# Side-chain requirements for an antibody Fv against actin-related protein 2/3 complex subunit 3

An arginine on a loop is the most distinctive residue of this site on actin-related protein 2/3 complex subunit 3. In the starting antibody Fv, a tyrosine and two aspartates gather around it, while other binder residues meet helices bearing acidic and hydrophobic side chains. All structures here are computed, and every statement about binding is a prediction drawn from a modelled interface, with nothing measured.

Target: MPAYHSEIEEFQRQVGNMAILPLRTKVRGPAPSVNADNDIIDESLYYFKANVFFRTYEVKSEVDRVLIYITLYITECLKKLARCTSKEQGQQELYAMAIAKFDIPGDAGFPLNSVYSKPDNADLMREYLLQLRQETGYRVLEKVFDTTDDKPNKWWICFARKRFMEKSLSGPGQ

Starting design: VH: EVQLVESGGGLVQPGGSLRLSCAASEFTLSDYEMSWVRQAPGKGLEWVSVIYFDGDADYADSVKGRFTISRDSSKNTLYLQMNSLRAEDTAVYYCARLLLQLRFDYWGQGTLVTVSS VL: DIQMTQPPSPLFASVGDRVTITCRASQSVIVALAWYQQKPGKAPKLLIYKADTLQSGVPSRFSGSGSETEFTLTISSLQPDDFATYYCQQAYSIPYTFGQGTKVEIK

A model of the two together, with the target as the first chain:
């Protein structure tokens, strides 16, 4: 069964070889805020439970690189939330993780340097990835804590140990 | 080397207006969020305003409705239009680059605004 | 608004001393806290962000710690260049707010 690729075909700006795409978000950053029904994060979440099982994935576009990054980051969110006992704790942990030090394309610890290029403007790349991390974290939090009983949704948490493309954004690059 | 150079400060009467400029070099100003931060003589630092990537802005309550932050991408310059000035607006005004919405990593040298009759 | 409180100024110290400066937030800022150094007539200089991360080019004798509401800037061995005023600043929410500053003066 082939993996799911982004169906978004057009973008105006990029950083490195990643597209800067509009986001349905209140998080400030390089991506313009839009009031659309569906954005790249929605698409990544929709494909996540199928794509996360693929050990290899062909990069077809600058937009796919955004989908790949979000897919890897969703896994990091699930790992963190698996150890949380409340939505409030989950929100605090995901915020701290989003703004913690992270590698970008070109850094030695970044797991996919073979398919991502070092950006000319590293600050812009960090701003964009931070915006993606924060908004993705908010949406994963809502998926996992989708009831008022503060119990995490096991049908999301069960994917916390999967490794899309055999890579992880956490720990030493493998 | 990144540089921010403020200008346009001076002595102005209460109720007057002044426009501050901040020329940026060695980076494209519109690729960053930018702020004004002020410091009254002998006092601490006070955030004044921020302009975001999309040109939207936020302001401290003390200046909201009186001050307007803007930029001109063709001149790589940040502006602060200050109207209805008051004595408590007397300060050195710094232009600062905001990175990751977490820190002001580069600051200009500041320009002094004195509001006095 | 989030109020940032630093201890009374000045703090007297000698070259070689270990200096600690504290900062308290009126509500949690998680780790969204920065430290700045300012000398008379000069602009502030970023030292630490995200509570514990050293800005590029800042000497390793500077360090930060803390989370939530209590934060500390430490200078492990005070140098002559370190006599200055130090500000904490929360970056968690608008309006961004600074502490009133702690001046480190020669004893």
């Amino acid at each position: 069964m082939p993996a799911y690729h982004s169906e978004i075909e057009e973008f105006q700006r990029q950083v490195g070889n990643m597209a800067i795409l509009p986001l349905r978000t209140k998080v400030r950053g390089p991506a313009p805020s839009v009031n659309a029904d569906n954005d790249i994060i929605d698409e990544s979440l929709y494909y996540f439970k199928a794509n996360v099982f693929f050990r290899t994935y062909e990069v077809k576009s600058e937009v796919d690189r955004v989908l790949i990054y979000i897919t890897l980051y969703i896994t990091e969110c699930l790992k963190k939330l698996a150890r949380c006992t409340s939505k409030e704790q989950g929100q605090q942990e995901l915020y701290a993780m989003a703004i913690a030090k992270f590698d970008i394309p070109g850094d030695a610890g970044f797991p996919l340097n073979s398919v991502y290029s070092k950006p000319d403007n590293a600050d812009l790349m960090r701003e964009y990835l931070l915006q993606l991390r924060q908004e993705t974290g908010y949406r994963v939090l809502e998926k996992v804590f989708d009831t008022t009983d503060d119990k995490p949704n096991k049908w999301w948490i069960c994917f916390a140990r999967k490794r899309f493309m055999e890579k992880s954004l956490s720990g030493p690059g493998q | 080397e990144v540089q921010l150079v403020e200008s346009g400060g001076g002595l102005v009467q209460p109720g007057g207006s002044l426009r501050l400029s901040c020329a940026a070099s060695e980076f494209t100003l519109s690729d960053y969020e930018m702020s004004w931060v002020r410091q009254a003589p002998g006092k601490g630092l006070e955030w004044v305003s921020v302009i975001y990537f999309d040109g939207d802005a936020d302001y401290a309550d003390s200046v909201k409705g009186r001050f307007t932050i803007s930029r001109d991408s063709s001149k790589n310059t940040l502006y602060l239009q200050m109207n209805s000035l008051r004595a408590e607006d007397t300060a050195v005004y710094y232009c600062a680059r905001l990175l990751l919405q977490l820190r002001f990593d580069y600051w200009g040298q500041g320009t002094l605004v004195t509001v006095s009759s | 608004d989030i109020q940032m409180t630093q201890p009374p100024s000045p703090l007297f110290a000698s070259v070689g001393d270990r200096v600690t400066i504290t900062c308290r937030a009126s509500q949690s800022v998680i780790v969204a806290l920065a430290w700045y150094q300012q000398k008379p007539g000069k602009a502030p200089k970023l030292l630490i962000y995200k509570a514990d991360t050293l800005q590029s080019g800042v000497p390793s004798r500077f360090s930060g710690s803390g989370s939530e509401t209590e934060f500390t800037l430490t200078i492990s061995s005070l140098q002559p260049d370190d006599f200055a005023t130090y500000y904490c600043q929360q970056a968690y929410s608008i309006p961004y707010t600074f502490g009133q500053g702690t001046k480190v003066e020669i004893k």

Heavy- and light-chain residues carry the prefixes H: and L:, and target residues, such as that arginine, Arg28, carry none. Numbering is sequential along each chain and follows no antibody scheme. Each design derives from the best one so far, called the parent.

(1) H:R103F replaces a CDR-H3 arginine that has no stable contact with the target. Introduced into the binder, it lowers the predicted affinity. The complex cannot be modelled reliably, and no lost contact explains why; an indirect effect on the loop in this sequence context is possible.

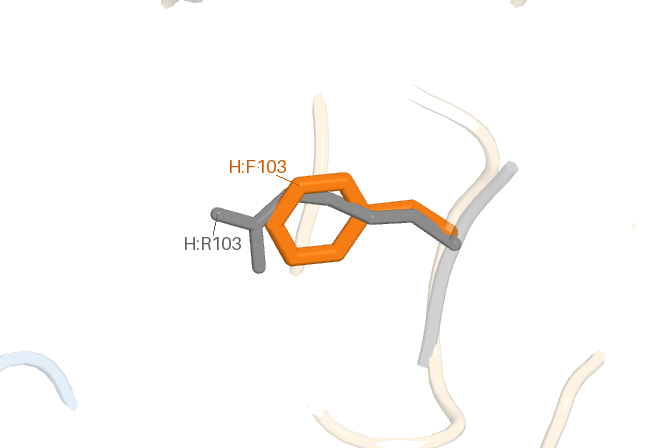
H:R103F, with the old side chain gray and the new one orange; target residues, blue in other close-ups, are too distant to be drawn. These views use one predicted model apiece and draw its polar contacts as dashes; the text goes by what most predictions agree on, which may be fewer bonds.

(2) H:L98P alters a CDR-H3 leucine that only grazes Glu127. With this substitution, the modelled complex seems far more loosely bound. No dependable binding geometry emerges, perhaps because proline restricts the backbone and removes an amide hydrogen, distorting the loop.

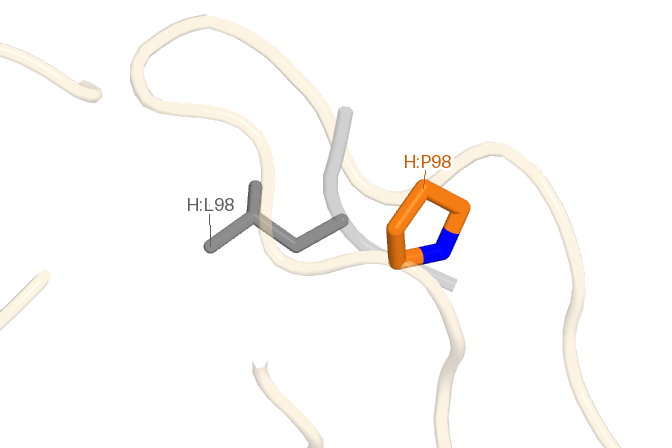
H:L98P, with no target residue near enough to be drawn.

(3) H:L99H and L:Y92V replace a leucine lying against Asp123 and a CDR-L3 tyrosine resting on Tyr95. Following these substitutions, the target is expected to be bound far worse than by the parent. The binder's placement becomes uncertain. Valine may be too short to cover Tyr95, although the histidine could equally be responsible.

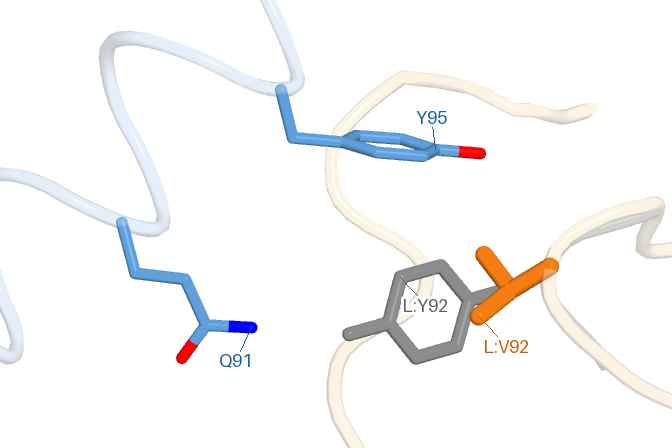
L:Y92V laid onto the parent's pose, with Gln91 and Tyr95.

(4) L:V31W enlarges a CDR-L1 residue that contacts Ile99, and L:Y92N removes the ring beside Tyr95. In predicted binding, the advantage lies heavily with the parent. No reliable arrangement is found, so crowding by tryptophan and lost packing with asparagine both remain conjectures.

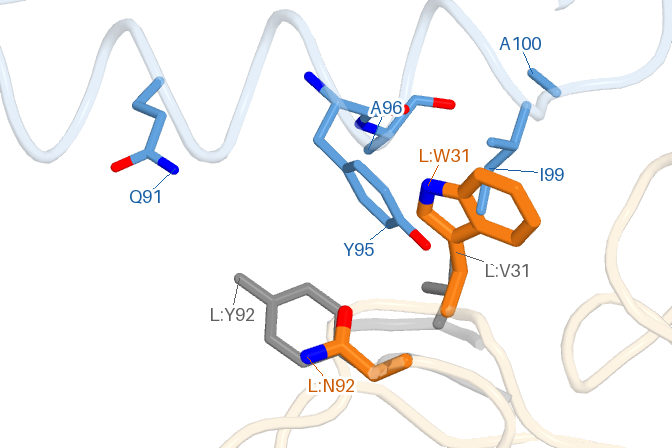
L:V31W and L:Y92N laid onto the parent's pose, near Tyr95, Ala96, Ile99 and Ala100.

(5) L:A91L enlarges a CDR-L3 alanine in marginal contact with Tyr95. Swapped into the parent, it boosts predicted binding and is carried forward. The leucine makes no lasting target contact, but H:Glu33 no longer sits close to the like-charged Glu127. The benefit may therefore come from a shift in how the binder's loops sit.

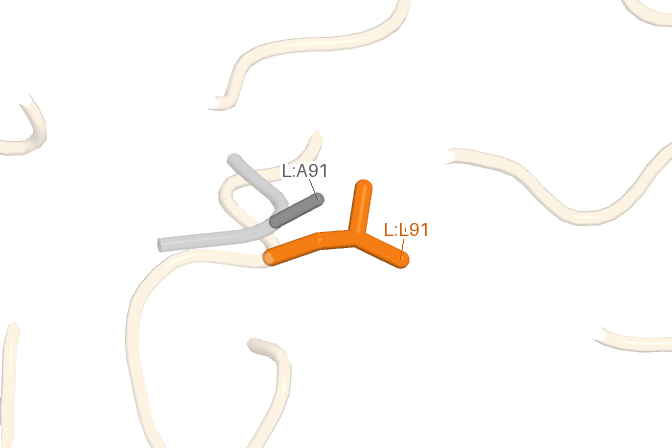
L:A91L, with no target residue close enough to appear.

(6) H:E33Q neutralizes that CDR-H1 glutamate, which now brushes Arg28 and Gly29. The substitution gives an improved computed affinity, and the design becomes the parent. Glutamine touches Arg28 and Glu127 only lightly. It probably helps by removing a negative charge near the acidic helix while keeping a similar shape.

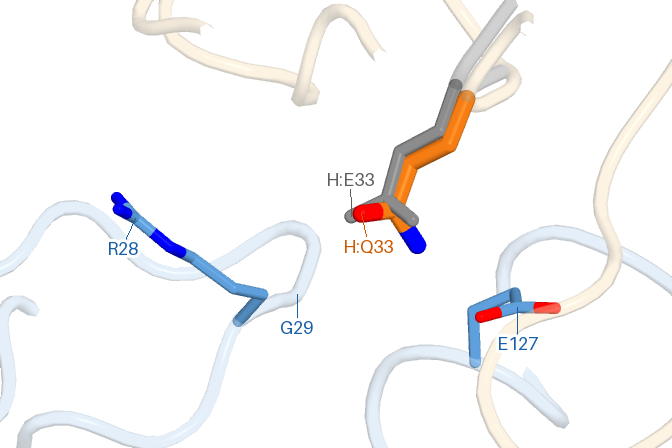
H:E33Q with Arg28, Gly29 and Glu127.

(7) H:L100M changes a CDR-H3 residue whose backbone hydrogen-bonds to Glu127, and L:I94L changes one without steady target contact. With both, the modelled complex seems more tightly bound, and both are kept. Methionine retains the hydrogen bond and lies against Phe102, Arg126, Glu127 and Leu130, while L:Leu94 stays off the target and H:Asp31 loses a hydrogen bond to Asn121. The flexible methionine may fill this surface well, but its contribution is not isolated.

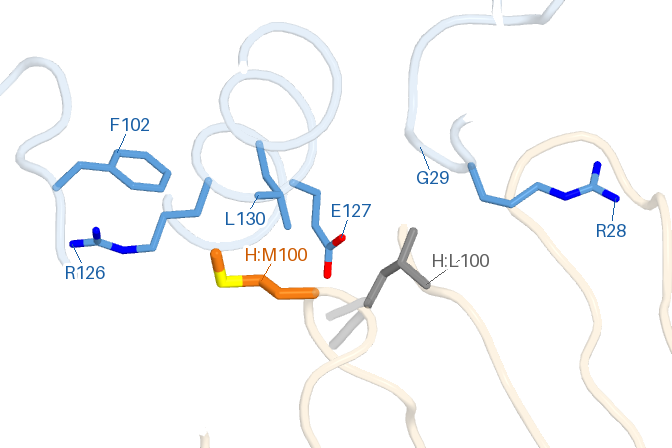
H:L100M among Phe102, Arg126, Glu127 and Leu130.

(8) H:Y52I, H:F53Y and H:R97Y alter, respectively, the ring against Arg28, the ring against Gly29, Pro30 and Glu127, and an arginine salt-bridged to Asp123. Following these substitutions, the target is predicted to be bound far worse than by the parent. The modelled geometry is unreliable. Giving up both an aromatic partner for Arg28 and a countercharge for Asp123 is a plausible cause.

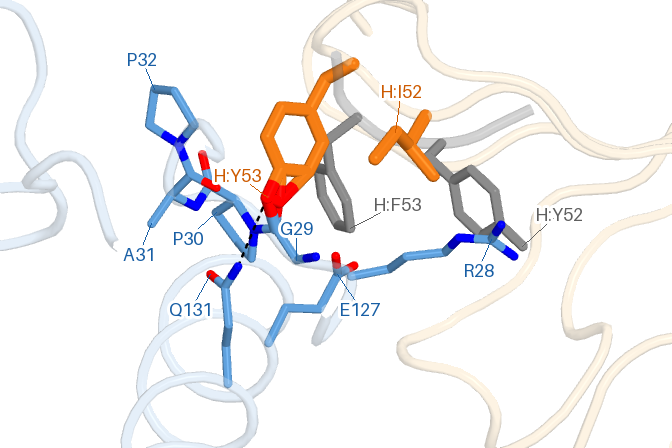
H:F53Y and H:Y52I near Arg28, Gly29, Pro30 and Glu127.

(9) H:D31N neutralizes an aspartate that pairs with Arg13 and contacts Leu124. Alongside it, H:Q33A and H:Q101R replace glutamines that skim Arg28 and, for H:Gln33, Glu127. The predicted comparison favors the parent. H:Arg101 lies along Arg28 and hydrogen-bonds to its backbone and to Gln134, but H:Asn31 merely grazes Asn121 and H:Ala33 has no stable contact. Asp123 also loses its salt bridge to H:Arg97 and its packing with H:Leu99. The lost ion pairs may outweigh the new hydrogen bonds.

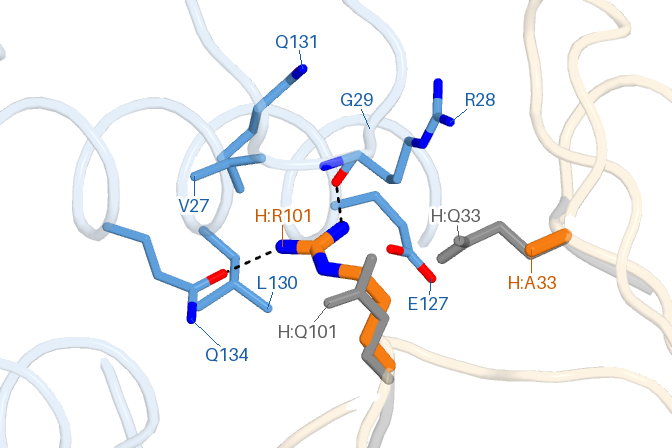
H:Q101R and H:Q33A with Arg28, Glu127, Leu130 and Gln134.

(10) H:F53Y, now alone, adds a hydroxyl to the CDR-H2 ring that meets Gly29, Pro30 and Glu127. Placed in the parent, it impairs predicted binding. Tyrosine keeps those contacts and hydrogen-bonds to Glu127, while H:Met100 loses contact with Phe102. The new bond may not repay the cost of stripping water from the hydroxyl and adjusting nearby packing.

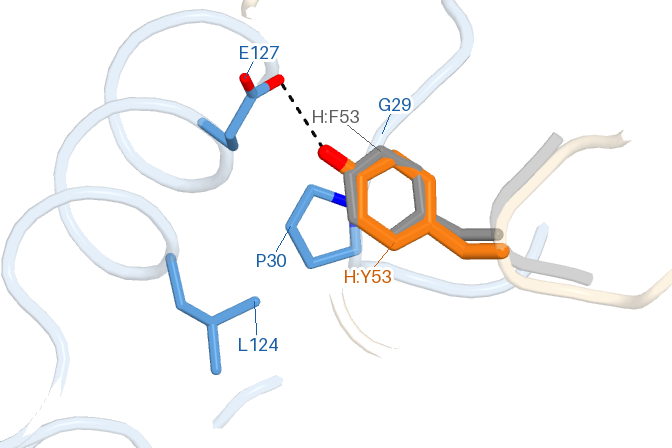
H:F53Y with Gly29, Pro30, Leu124 and Glu127.

(11) L:Y92R replaces the tyrosine resting on Tyr95. Introduced into the binder, it leaves the predicted affinity about the same, and the parent is retained. Arginine also lies against Tyr95, suggesting that a long side chain with a flat guanidinium group can stand in for the ring.

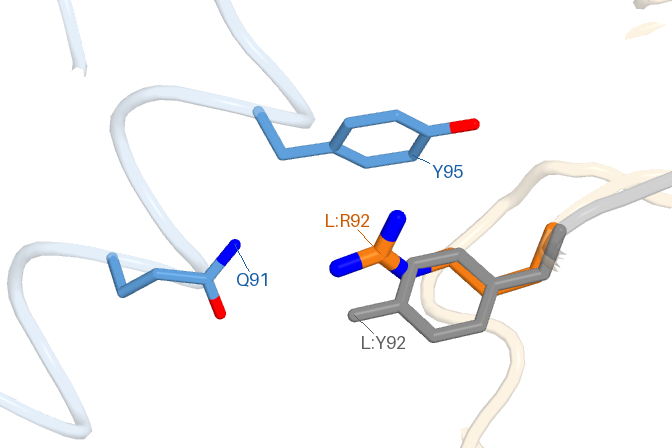
L:Y92R with Gln91 and Tyr95.

(12) H:D56L replaces an aspartate salt-bridged to Arg28, L:I30L alters a contact with Gln92 and Tyr95, and L:Y92F removes the hydroxyl from the ring on Tyr95. With these substitutions, the modelled complex seems more loosely bound. Both light-chain residues keep their partners, whereas H:Leu56 scarcely reaches Arg28. The missing salt bridge is the likeliest cause, though it is not tested separately.

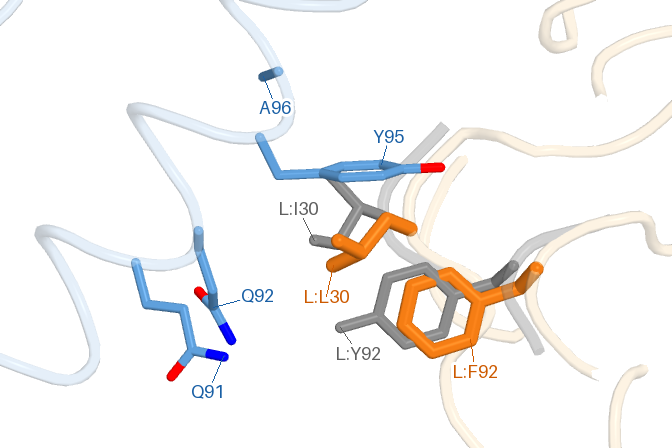
L:I30L and L:Y92F with Gln91, Gln92, Tyr95 and Ala96.

(13) H:D31L replaces the aspartate that engages Arg13 and Leu124, and H:D54E lengthens one at the fringe of Arg28. After these substitutions, the target is expected to be bound less well than by the parent. Both new residues make only glancing contacts. H:Leu99 gains packing against Glu127, but the Arg13 salt bridge disappears, as do the pairing of H:Asp58 with Arg28 and the contact of H:Met100 with Phe102. Poorer charge pairing probably contributes.

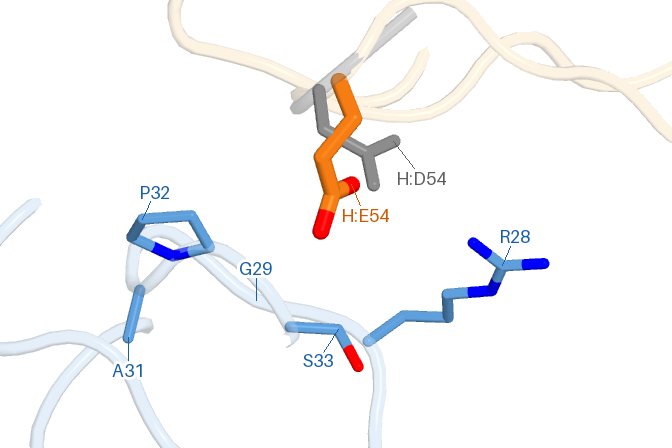
H:D54E beside Arg28, Ala31, Pro32 and Ser33.

(14) H:D31S removes the same partner of Arg13, while H:Y32E replaces a tyrosine that lies against Asp123 and hydrogen-bonds to it. In computed binding, the parent holds a large advantage. Neither new residue keeps hold of the target, although H:Leu99 gains contact with Glu127. The pair strips CDR-H1 of key contacts, and Asp123 may also repel the glutamate.

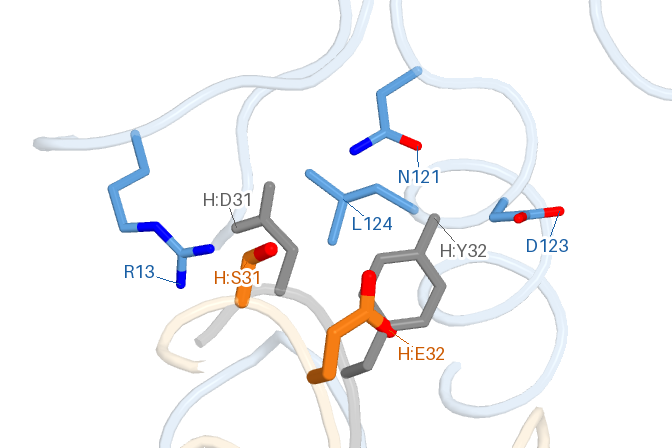
H:D31S and H:Y32E with Arg13, Asn121, Asp123 and Leu124.

(15) H:M100L restores leucine where methionine meets Phe102, Arg126, Glu127 and Leu130. With it, H:Q101G removes a side chain that brushes Arg28, and H:R103F replaces one lacking stable contact. Swapped into the parent, the three boost predicted binding and are carried forward. Leucine keeps the backbone hydrogen bond and all the packing except that with Phe102. H:Gly101 and H:Phe103 make no steady contact, and H:Leu99 leaves Asp123, so the contacts do not explain the gain. Since H:R103F alone is unfavorable in design 1, its effect may depend on context, perhaps on the backbone freedom that glycine provides.

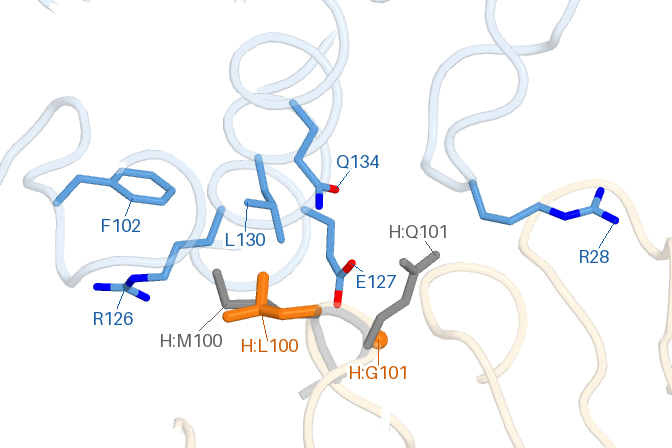
H:M100L and H:Q101G with Arg28, Phe102, Arg126, Glu127 and Leu130.

(16) H:F53I removes the ring against Gly29, Pro30 and Glu127, and H:L100Y puts a ring in place of the leucine against Arg126, Glu127 and Leu130. Together they reduce the predicted affinity. Both positions keep their partners, H:Tyr100 adds a hydrogen bond to Asp123, and Arg28 gains a salt bridge from H:Asp54 and packing from H:Asp56. However, H:Asp31, H:Asp58 and H:Arg97 lose their salt bridges, suggesting that the altered shapes shift the binder on the site.

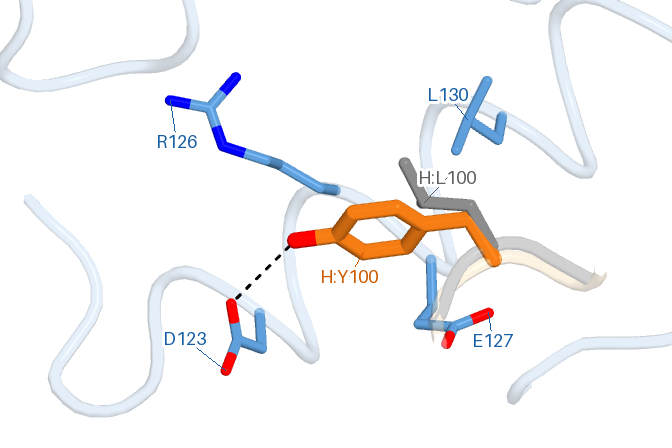
H:L100Y with Asp123, Arg126, Glu127 and Leu130.

Design 15 is the best overall, with a confidently modelled interface and far better predicted binding than the start. It carries H:E33Q, H:Q101G, H:R103F, L:A91L and L:I94L.

Final design: VH: EVQLVESGGGLVQPGGSLRLSCAASEFTLSDYQMSWVRQAPGKGLEWVSVIYFDGDADYADSVKGRFTISRDSSKNTLYLQMNSLRAEDTAVYYCARLLLGLFFDYWGQGTLVTVSS VL: DIQMTQPPSPLFASVGDRVTITCRASQSVIVALAWYQQKPGKAPKLLIYKADTLQSGVPSRFSGSGSETEFTLTISSLQPDDFATYYCQQLYSLPYTFGQGTKVEIK

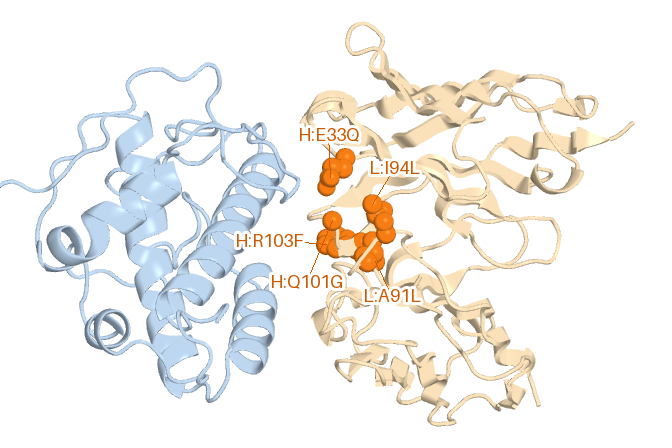
The final complex, with the target pale blue, the binder pale orange and side chains that differ from the start as orange spheres.

The predictions favor a binder that matches the site's scattered charges. Arg28 takes carboxylates at H:Asp56 and H:Asp58 and a ring at H:Tyr52, and Arg13 takes H:Asp31. Asp123 pairs with H:Arg97 and hydrogen-bonds to H:Tyr32, while near Glu127 a neutral H:Gln33 is preferred to glutamate.

The favored packing comes from H:Phe53 against Gly29 and Pro30, and from leucine or methionine at H:100 against Arg126, Glu127 and Leu130. H:Leu102 and L:Val31 cover Ile99, whose backbone accepts a hydrogen bond from L:Lys50. Tyr95 is met by L:Ile30, L:Ala32 and either tyrosine or arginine at L:92.

The predictions disfavor proline at H:98, a hydroxyl on H:Phe53, and combinations that sacrifice the salt bridges, even when new hydrogen bonds appear. None of the retained substitutions is a principal contact, so the favored approach is to preserve the contacting side chains and adjust the loop residues around them.